# Mutations in a minibinder against PTS sugar transporter subunit IIA

The target was PTS sugar transporter subunit IIA from Spirochaetales.

Target sequence: MVLGEVFSPNAIIVDLQSEDKEEVIAELVEQLVAHIPGADRSQLLSSVLNREEKMSTGIMPGIAIPHGKSETLNGIHGVIGISRSGIDFDSLDGKPTYLFLLIISSTNESERHLFVLKRLAQILENKSFYKEIMEQKSPSDIHRVLVRYEDQLGAV

Starting binder sequence: MEESSLEKILKKIFSSHDKIFKSSSESEELLKVFLRIIEENYPDEKKRKKILKFYLKEISEYL

Backbone model:
Amino acid sequence: MVLGEVFSPNAIIVDLQSEDKEEVIAELVEQLVAHIPGADRSQLLSSVLNREEKMSTGIMPGIAIPHGKSETLNGIHGVIGISRSGIDFDSLDGKPTYLFLLIISSTNESERHLFVLKRLAQILENKSFYKEIMEQKSPSDIHRVLVRYEDQLGAV
Amino acid sequence: MEESSLEKILKKIFSSHDKIFKSSSESEELLKVFLRIIEENYPDEKKRKKILKFYLKEISEYL
């Protein structure tokens, strides 16, 4: 189980307060910085914003996967954020984004980064996952849904 | 019909981006998922090509 470790319950925000792209990326990065020693806030924020400037990661309806690289951390770390009202994320379909899955990878984790993105994209293709996640009201319930959907992929 | 179109797109990608094939099955599988997402959500072919071209470049930078 990879995604259940990448997205710990402590890194889940059930009610994002941001209203636009720069604010939400800062809010997600702050959640990560608050819980992971050695995180470099400004480097992470710049990495994610620079990536988003090239092309929005909001390519699925209501969902974005902002990502960047860490120069100071090991492994791969994630943050889930939910906005019930929607955030203007400059998504490619021109509509608001409600579910955010931030991924920060160490610069030496390139192959594992691709594996994590693949697993996440496979889960997100199942529209039941989005629907079920958006119904949850606590970080632990959100995490439990994520783990269950990843387990359903398991052998593959 | 759409699956035949997807297979043609993948064949062209694999023939012109041989490095992706040699590196890992993870990059191939990720590309397949992105192609399905793009085809399902973006009816404009010009926009689909732009998005696909970007993600091909991004994946190759991890190899």
């Amino acid at each position: 189980m990879v995604l259940g470790e990448v997205f710990s319950p402590n890194a889940i925000i059930v009610d994002l307060q941001s209203e636009d792209k720069e604010e939400v990326i800062a809010e997600l990065v702050e959640q990560l910085v608050a819980h992971i020693p050695g995180a470099d806030r400004s480097q992470l924020l710049s990495s994610v914003l620079n990536r988003e400037e090239k092309m929005s990661t909001g390519i699925m309806p209501g969902i974005a996967i902002p990502h960047g690289k860490s120069e100071t951390l090991n492994g791969i770390h994630g943050v889930i954020g939910i906005s019930r009202s929607g955030i203007d994320f400059d998504s490619l379909d021109g509509k608001p984004t409600y579910l955010f899955l931030l991924i920060i990878s160490s610069t030496n984790e390139s192959e594992r980064h691709l594996f994590v993105l693949k697993r996440l994209a496979q889960i997100l293709e199942n529209k039941s996952f989005y629907k079920e996640i958006m119904e949850q009201k606590s970080p632990s319930d959100i995490h439990r849904v994520l783990v269950r959907y990843e387990d359903q992929l398991g052998a593959v | 019909m759409e699956e035949s179109s997807l297979e043609k797109i993948l064949k062209k990608i694999f023939s012109s981006h041989d490095k992706i094939f040699k590196s890992s099955s993870e990059s191939e599988e990720l590309l397949k998922v992105f192609l399905r997402i793009i085809e399902e959500n973006y009816p404009d072919e010009k926009k689909r090509k732009k998005i696909l071209k970007f993600y091909l470049k991004e994946i190759s930078e991890y190899l």

All structures and binding effects described here were computed, not measured.

## 1. I51Y+Y55N

In the binder's fourth helix, I51 lay against target M55 and L92, and Y55 against target I59. Mutating both was computed to be unfavorable, and the starting sequence remained the working design. The variant could not be placed reliably on the target. Crowding at position 51 or lost hydrophobic surface at 55 may have been responsible.

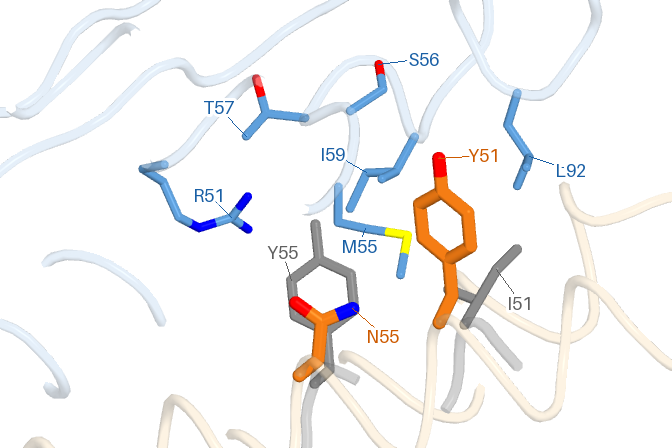
I51Y+Y55N near target R51, M55, I59 and L92, with old side chains gray, new ones orange and target residues blue. Only one of the repeated predictions is pictured each time, with dashes for its possible hydrogen bonds; the discussion ignores those that don't recur across predictions.

## 2. N41Y+E58D

Binder N41, in the third helix, touched target P61, while E58, in the fourth, formed a salt bridge with target R51 and a hydrogen bond with H67. The predicted effect was about neutral, and neither mutation was kept. Y41 reached target M60 as well as P61, and D58 preserved both polar interactions, which suggested that a shorter acid could serve in this setting.

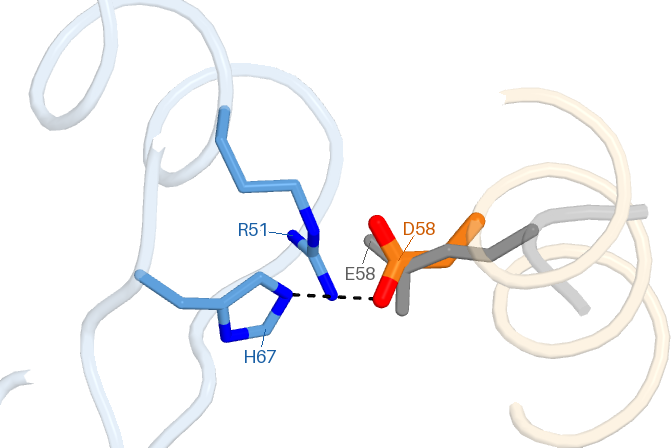
E58D beside target R51 and H67.

## 3. M1N+L63V

At the ends of the binder, M1 had no lasting target contact and L63 only grazed target L114. The variant was more likely to bind, by the model, and became the working design. N1 and V63 engaged the target no more than their predecessors. A hydrogen bond appeared between binder Y55 and target R51, but contacts at the mutated positions did not explain the gain.

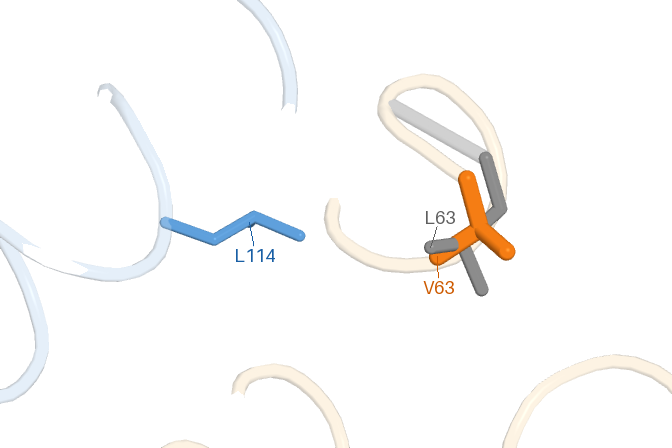
L63V next to target L114.

## 4. N41A+Y62R

Binder N41 rested on target P61. Y62, late in the fourth helix, sat among target K69, S110, H113 and L114 and hydrogen-bonded to H113. The predicted effect was strongly negative, and the pair was discarded. No dependable binding arrangement emerged. Replacing a well-packed ring with a positive charge near target K69 was a plausible cause, although N41A may have contributed.

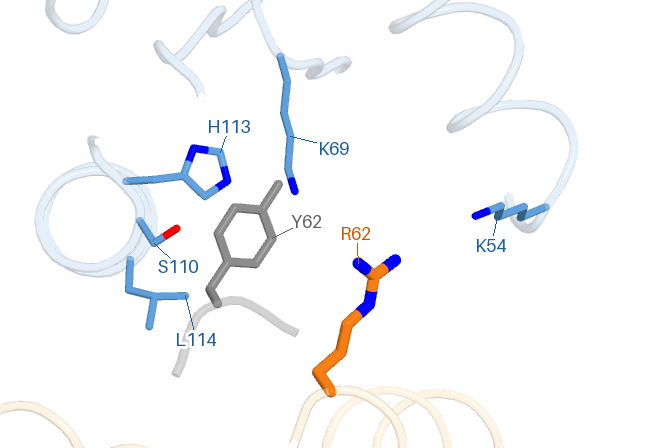
Y62R laid onto the earlier design's pose, among target K54, K69, S110, H113 and L114.

## 5. E2K+Y55L

Binder E2 had no regular partner on the target, whereas Y55 touched target I59 and hydrogen-bonded to R51. By the model, the variant was about as likely to bind as the working design, which stayed unchanged. L55 lost the hydrogen bond and only brushed I59, while binder F34 gained contact with target A121. The tyrosine therefore seemed dispensable, at least with a hydrophobic replacement.

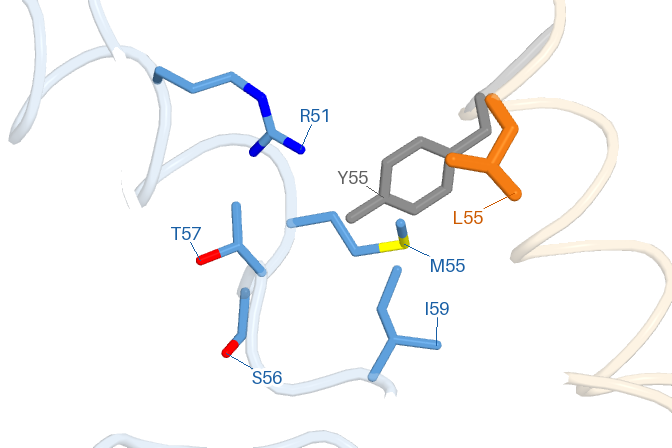
Y55L with target R51, M55 and I59.

## 6. S25P+E26V

Early in the binder's third helix, S25 made no persistent target contact, and E26 lay against target F115 while forming a salt bridge with K118. The pair was computed to be favorable and was carried forward. V26 gave up the salt bridge but nestled against target L114, F115 and K118. This largely nonpolar patch, including the lysine's hydrocarbon stem, probably suited valine better. P25 stayed off the interface but may have helped define the start of the helix.

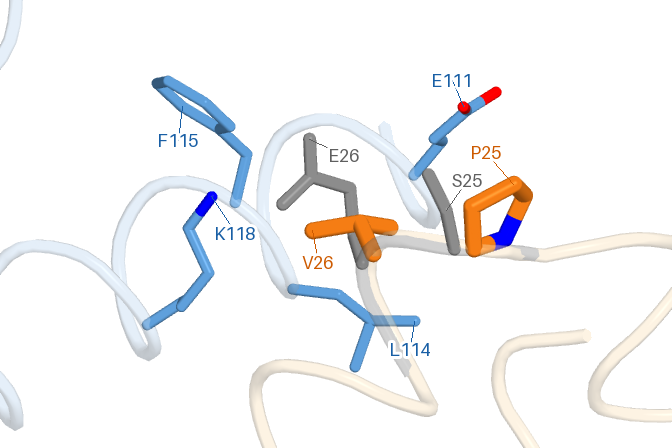
S25P+E26V near target E111, L114, F115 and K118.

## 7. Y42L+F54L

Binder Y42, in the loop between the third and fourth helices, touched target I59 and L92 and hydrogen-bonded to the I59 backbone. F54, in the fourth helix, covered target R51, K54 and M55. The variant was less likely to bind, by the model, and was dropped. L42 retained only L92, and L54 only M55. Leucine lacks the reach of either ring and has no hydroxyl, so either mutation could have accounted for the loss.

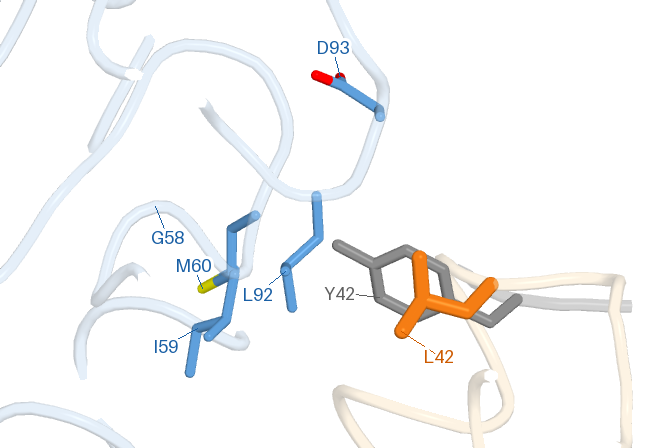
Y42L beside target G58, I59, M60, L92 and D93.

## 8. E40Y+E58D

Binder E40, in the third helix, formed a salt bridge with target K127, and E58 engaged target R51 and H67. Together the mutations were computed to be highly unfavorable, and they were not adopted. The complex was too uncertain for contacts to be read. Because E58D had been tolerated in variant 2, suspicion fell on the lost charge or added bulk at position 40, though E40Y was not tested alone.

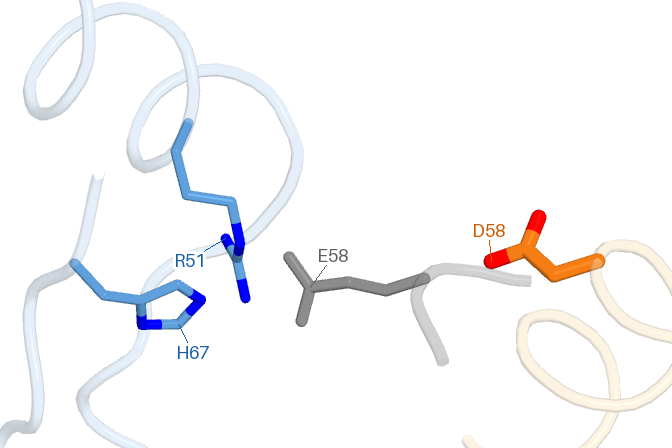
E58D laid onto the earlier design's pose, with target R51 and H67.

## 9. I51V+I59F

Binder I51 contacted target M55 and L92, and the binder's own I59, further along the fourth helix, skimmed target L114. The predicted effect was negative, leaving the working design as it was. V51 kept the same partners, and F59 made fuller contact with L114. The contacts offered no clear reason for the decline.

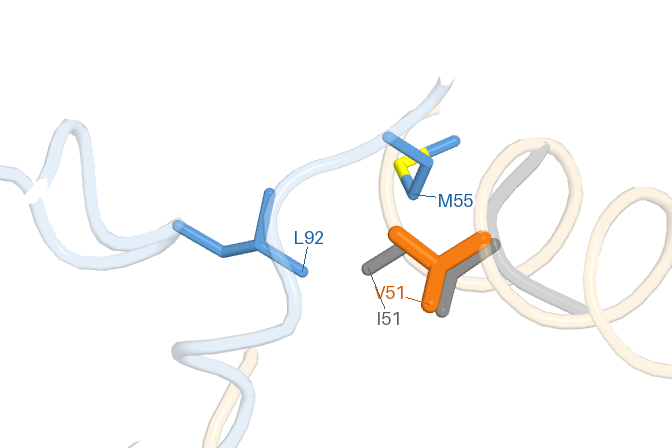
I51V with target M55 and L92.

## 10. V33A+E58D

Midway along the binder's third helix, V33 sat against target A121, Q122 and E125, while binder E58 paired with target R51 and H67. By the model, these mutations made binding less likely, and both were set aside. A33 hardly reached A121 and E125, and D58 kept its salt bridge but lost the hydrogen bond to H67. Shortening the side chains probably loosened the fit at one or both sites.

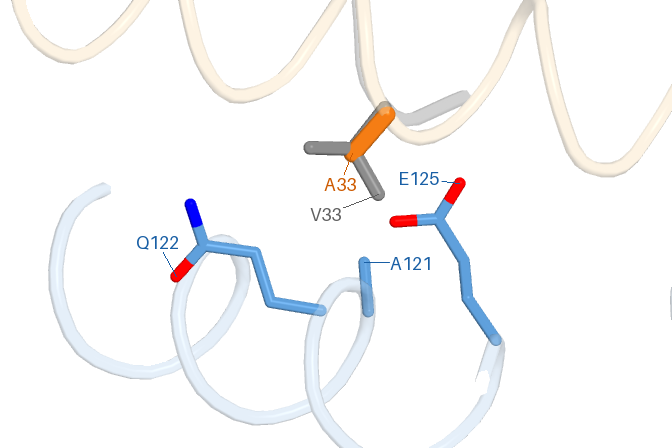
V33A facing target A121, Q122 and E125.

## 11. F54L+E58D

Binder F54 and E58, a helical turn apart, shared target R51. F54 also touched target K54 and M55, and E58 bonded to H67. The combination was computed to be unfavorable and was not retained. D58 held its polar interactions, but L54 again contacted only M55, and binder I51 lost touch with that methionine. The missing aromatic ring seemed the likelier cause.

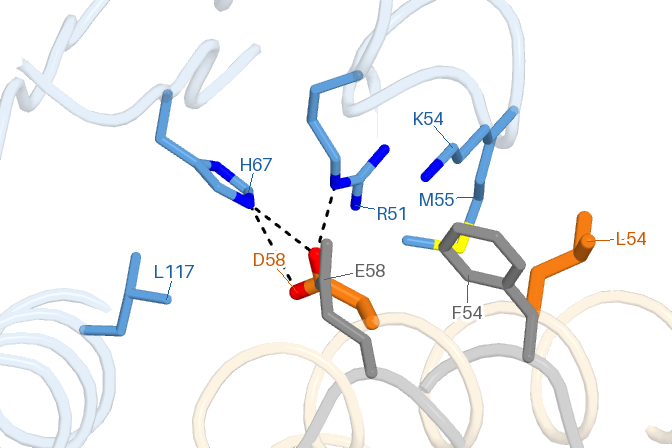
F54L+E58D near target R51, K54, M55 and H67.

## 12. K50W+F54L

In the binder's fourth helix, K50 had only marginal contact with target M55, while F54 spanned target R51, K54 and M55. This pair had a negative predicted effect and was rejected. W50 reached target L92, but L54 once more lost R51 and K54. The same pattern with different partner mutations suggested that the phenylalanine mattered, perhaps by lying across the stems of those basic side chains.

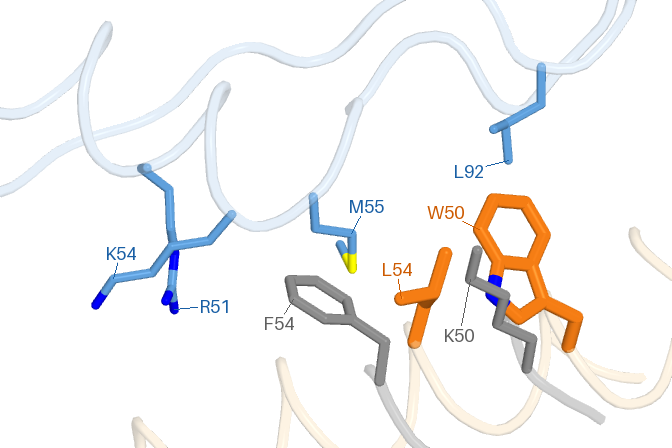
K50W+F54L with target R51, K54, M55 and L92.

## 13. S15K+F34L

S15, in the binder's first helix, made no consistent target contact, and F34, in the third, leaned on target I59. The predicted effect was positive, so both mutations entered the working design. K15 found no target partner, and L34 only grazed I59. The contacts did not account for the improvement, which might have come from helix stability or packing within the binder.

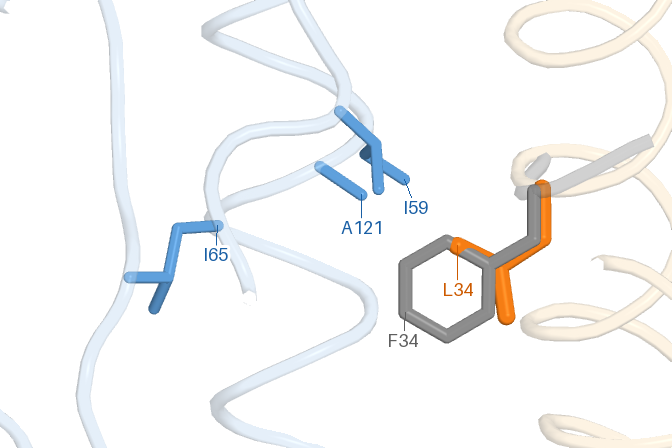
F34L near target I59, I65 and A121.

## 14. E29L+R36Q

Along the binder's third helix, E29 formed a salt bridge with target K118, and R36 formed one with target E125. The variant was less likely to bind, by the model, and went no further. L29 still touched K118 and Q36 hydrogen-bonded to E125, but both salt bridges were gone. Binder E40 also sat close to the similarly charged target E125, so poorer charge matching was a reasonable explanation.

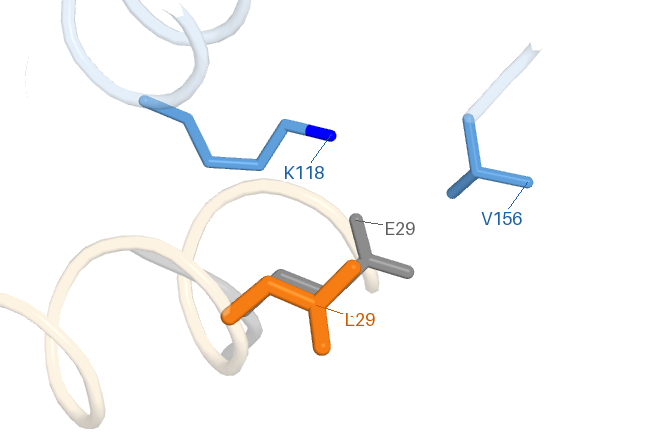
E29L with target K118 and V156.

## 15. I9L+L56F

Neither I9, in the binder's first helix, nor L56, in its fourth, was in sustained contact with the target. The mutations were computed to be favorable and joined the working design. L9 and F56 also stayed off the interface, while binder V26 settled against target K118 again. Any benefit was presumably indirect, perhaps through the way the helices fitted together.

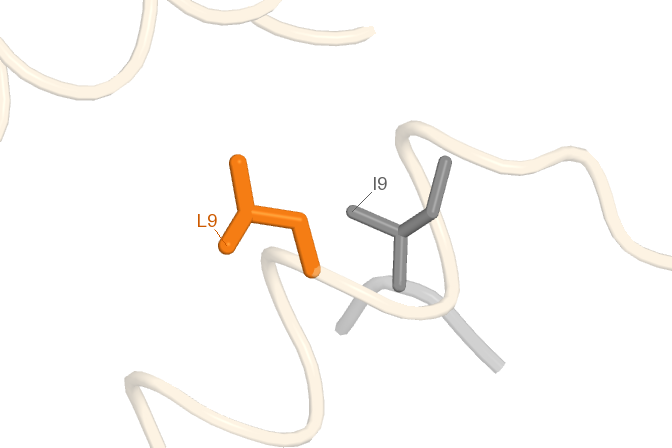
I9L, with the old binder laid onto the new pose and no target residue near enough to draw.

## 16. V26G+K50M

Binder V26 lay against target L114, F115 and K118, and K50 just reached target M55. By the model, the variant was far less likely to bind, and it was discarded. M50 made fuller contact with M55, but G26 kept only a faint touch on K118. Glycine probably left the nonpolar patch uncovered and may have destabilized the helix, although a cost from K50M could not be excluded.

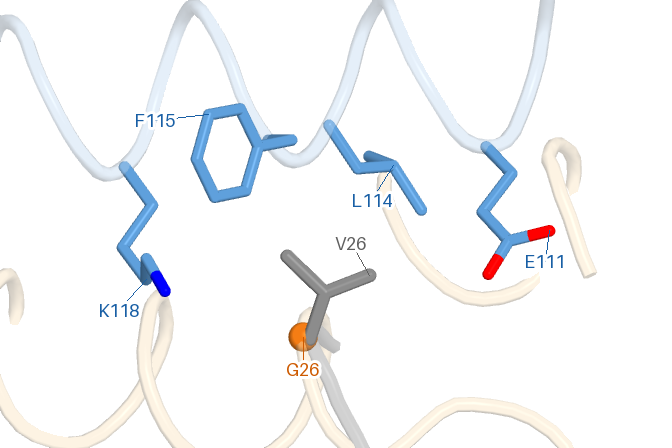
V26G near target E111, L114, F115 and K118.

## Final design

The best design was variant 15, which carried M1N+I9L+S15K+S25P+E26V+F34L+L56F+L63V. By the model, it was far more likely to bind than the starting sequence, and its interface was predicted with confidence.

Final binder sequence: NEESSLEKLLKKIFKSHDKIFKSSPVSEELLKVLLRIIEENYPDEKKRKKILKFYFKEISEYV

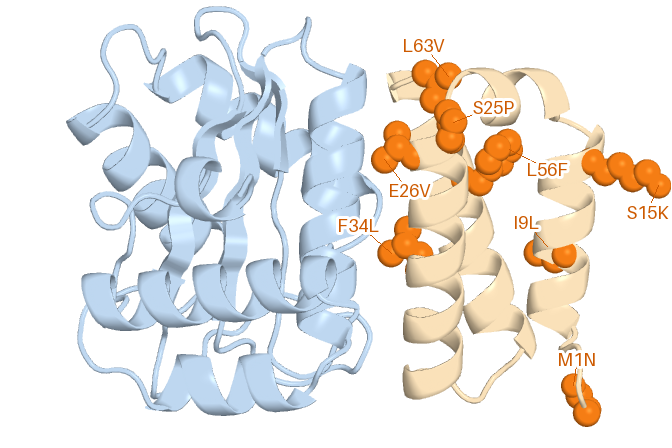
The final complex, with the target pale blue, the binder pale orange and side chains that differ from the start as orange spheres.

## What the predictions favored

The binder's third and fourth helices and their connecting loop carried the modelled interface. Mutations always came in pairs, so preferences at single positions remained inferences.

On the third helix, the predictions favored aliphatic side chains: V26 on target L114 and F115, L30 on L117, V33 on A121, and I37 on I59 and M60. Alongside them, binder E29, R36 and E40 matched the opposite charges of target K118, E125 and K127.

On the loop and fourth helix, they favored aromatic rings: Y42 at target I59 and L92, F54 across R51, K54 and M55, and Y62 beside H113. Binder I51 covered target M55 and L92, and an acid at 58 paired with target R51, with aspartate showing no advantage over glutamate. Binder positions 41 and 55 appeared to accept tyrosine and leucine, respectively, and several predicted gains came from positions with little or no target contact.

The predictions argued against shrinking binder V26 or V33, removing the rings at 42, 54 or 62, and neutralizing the charges at 29, 36 or 40.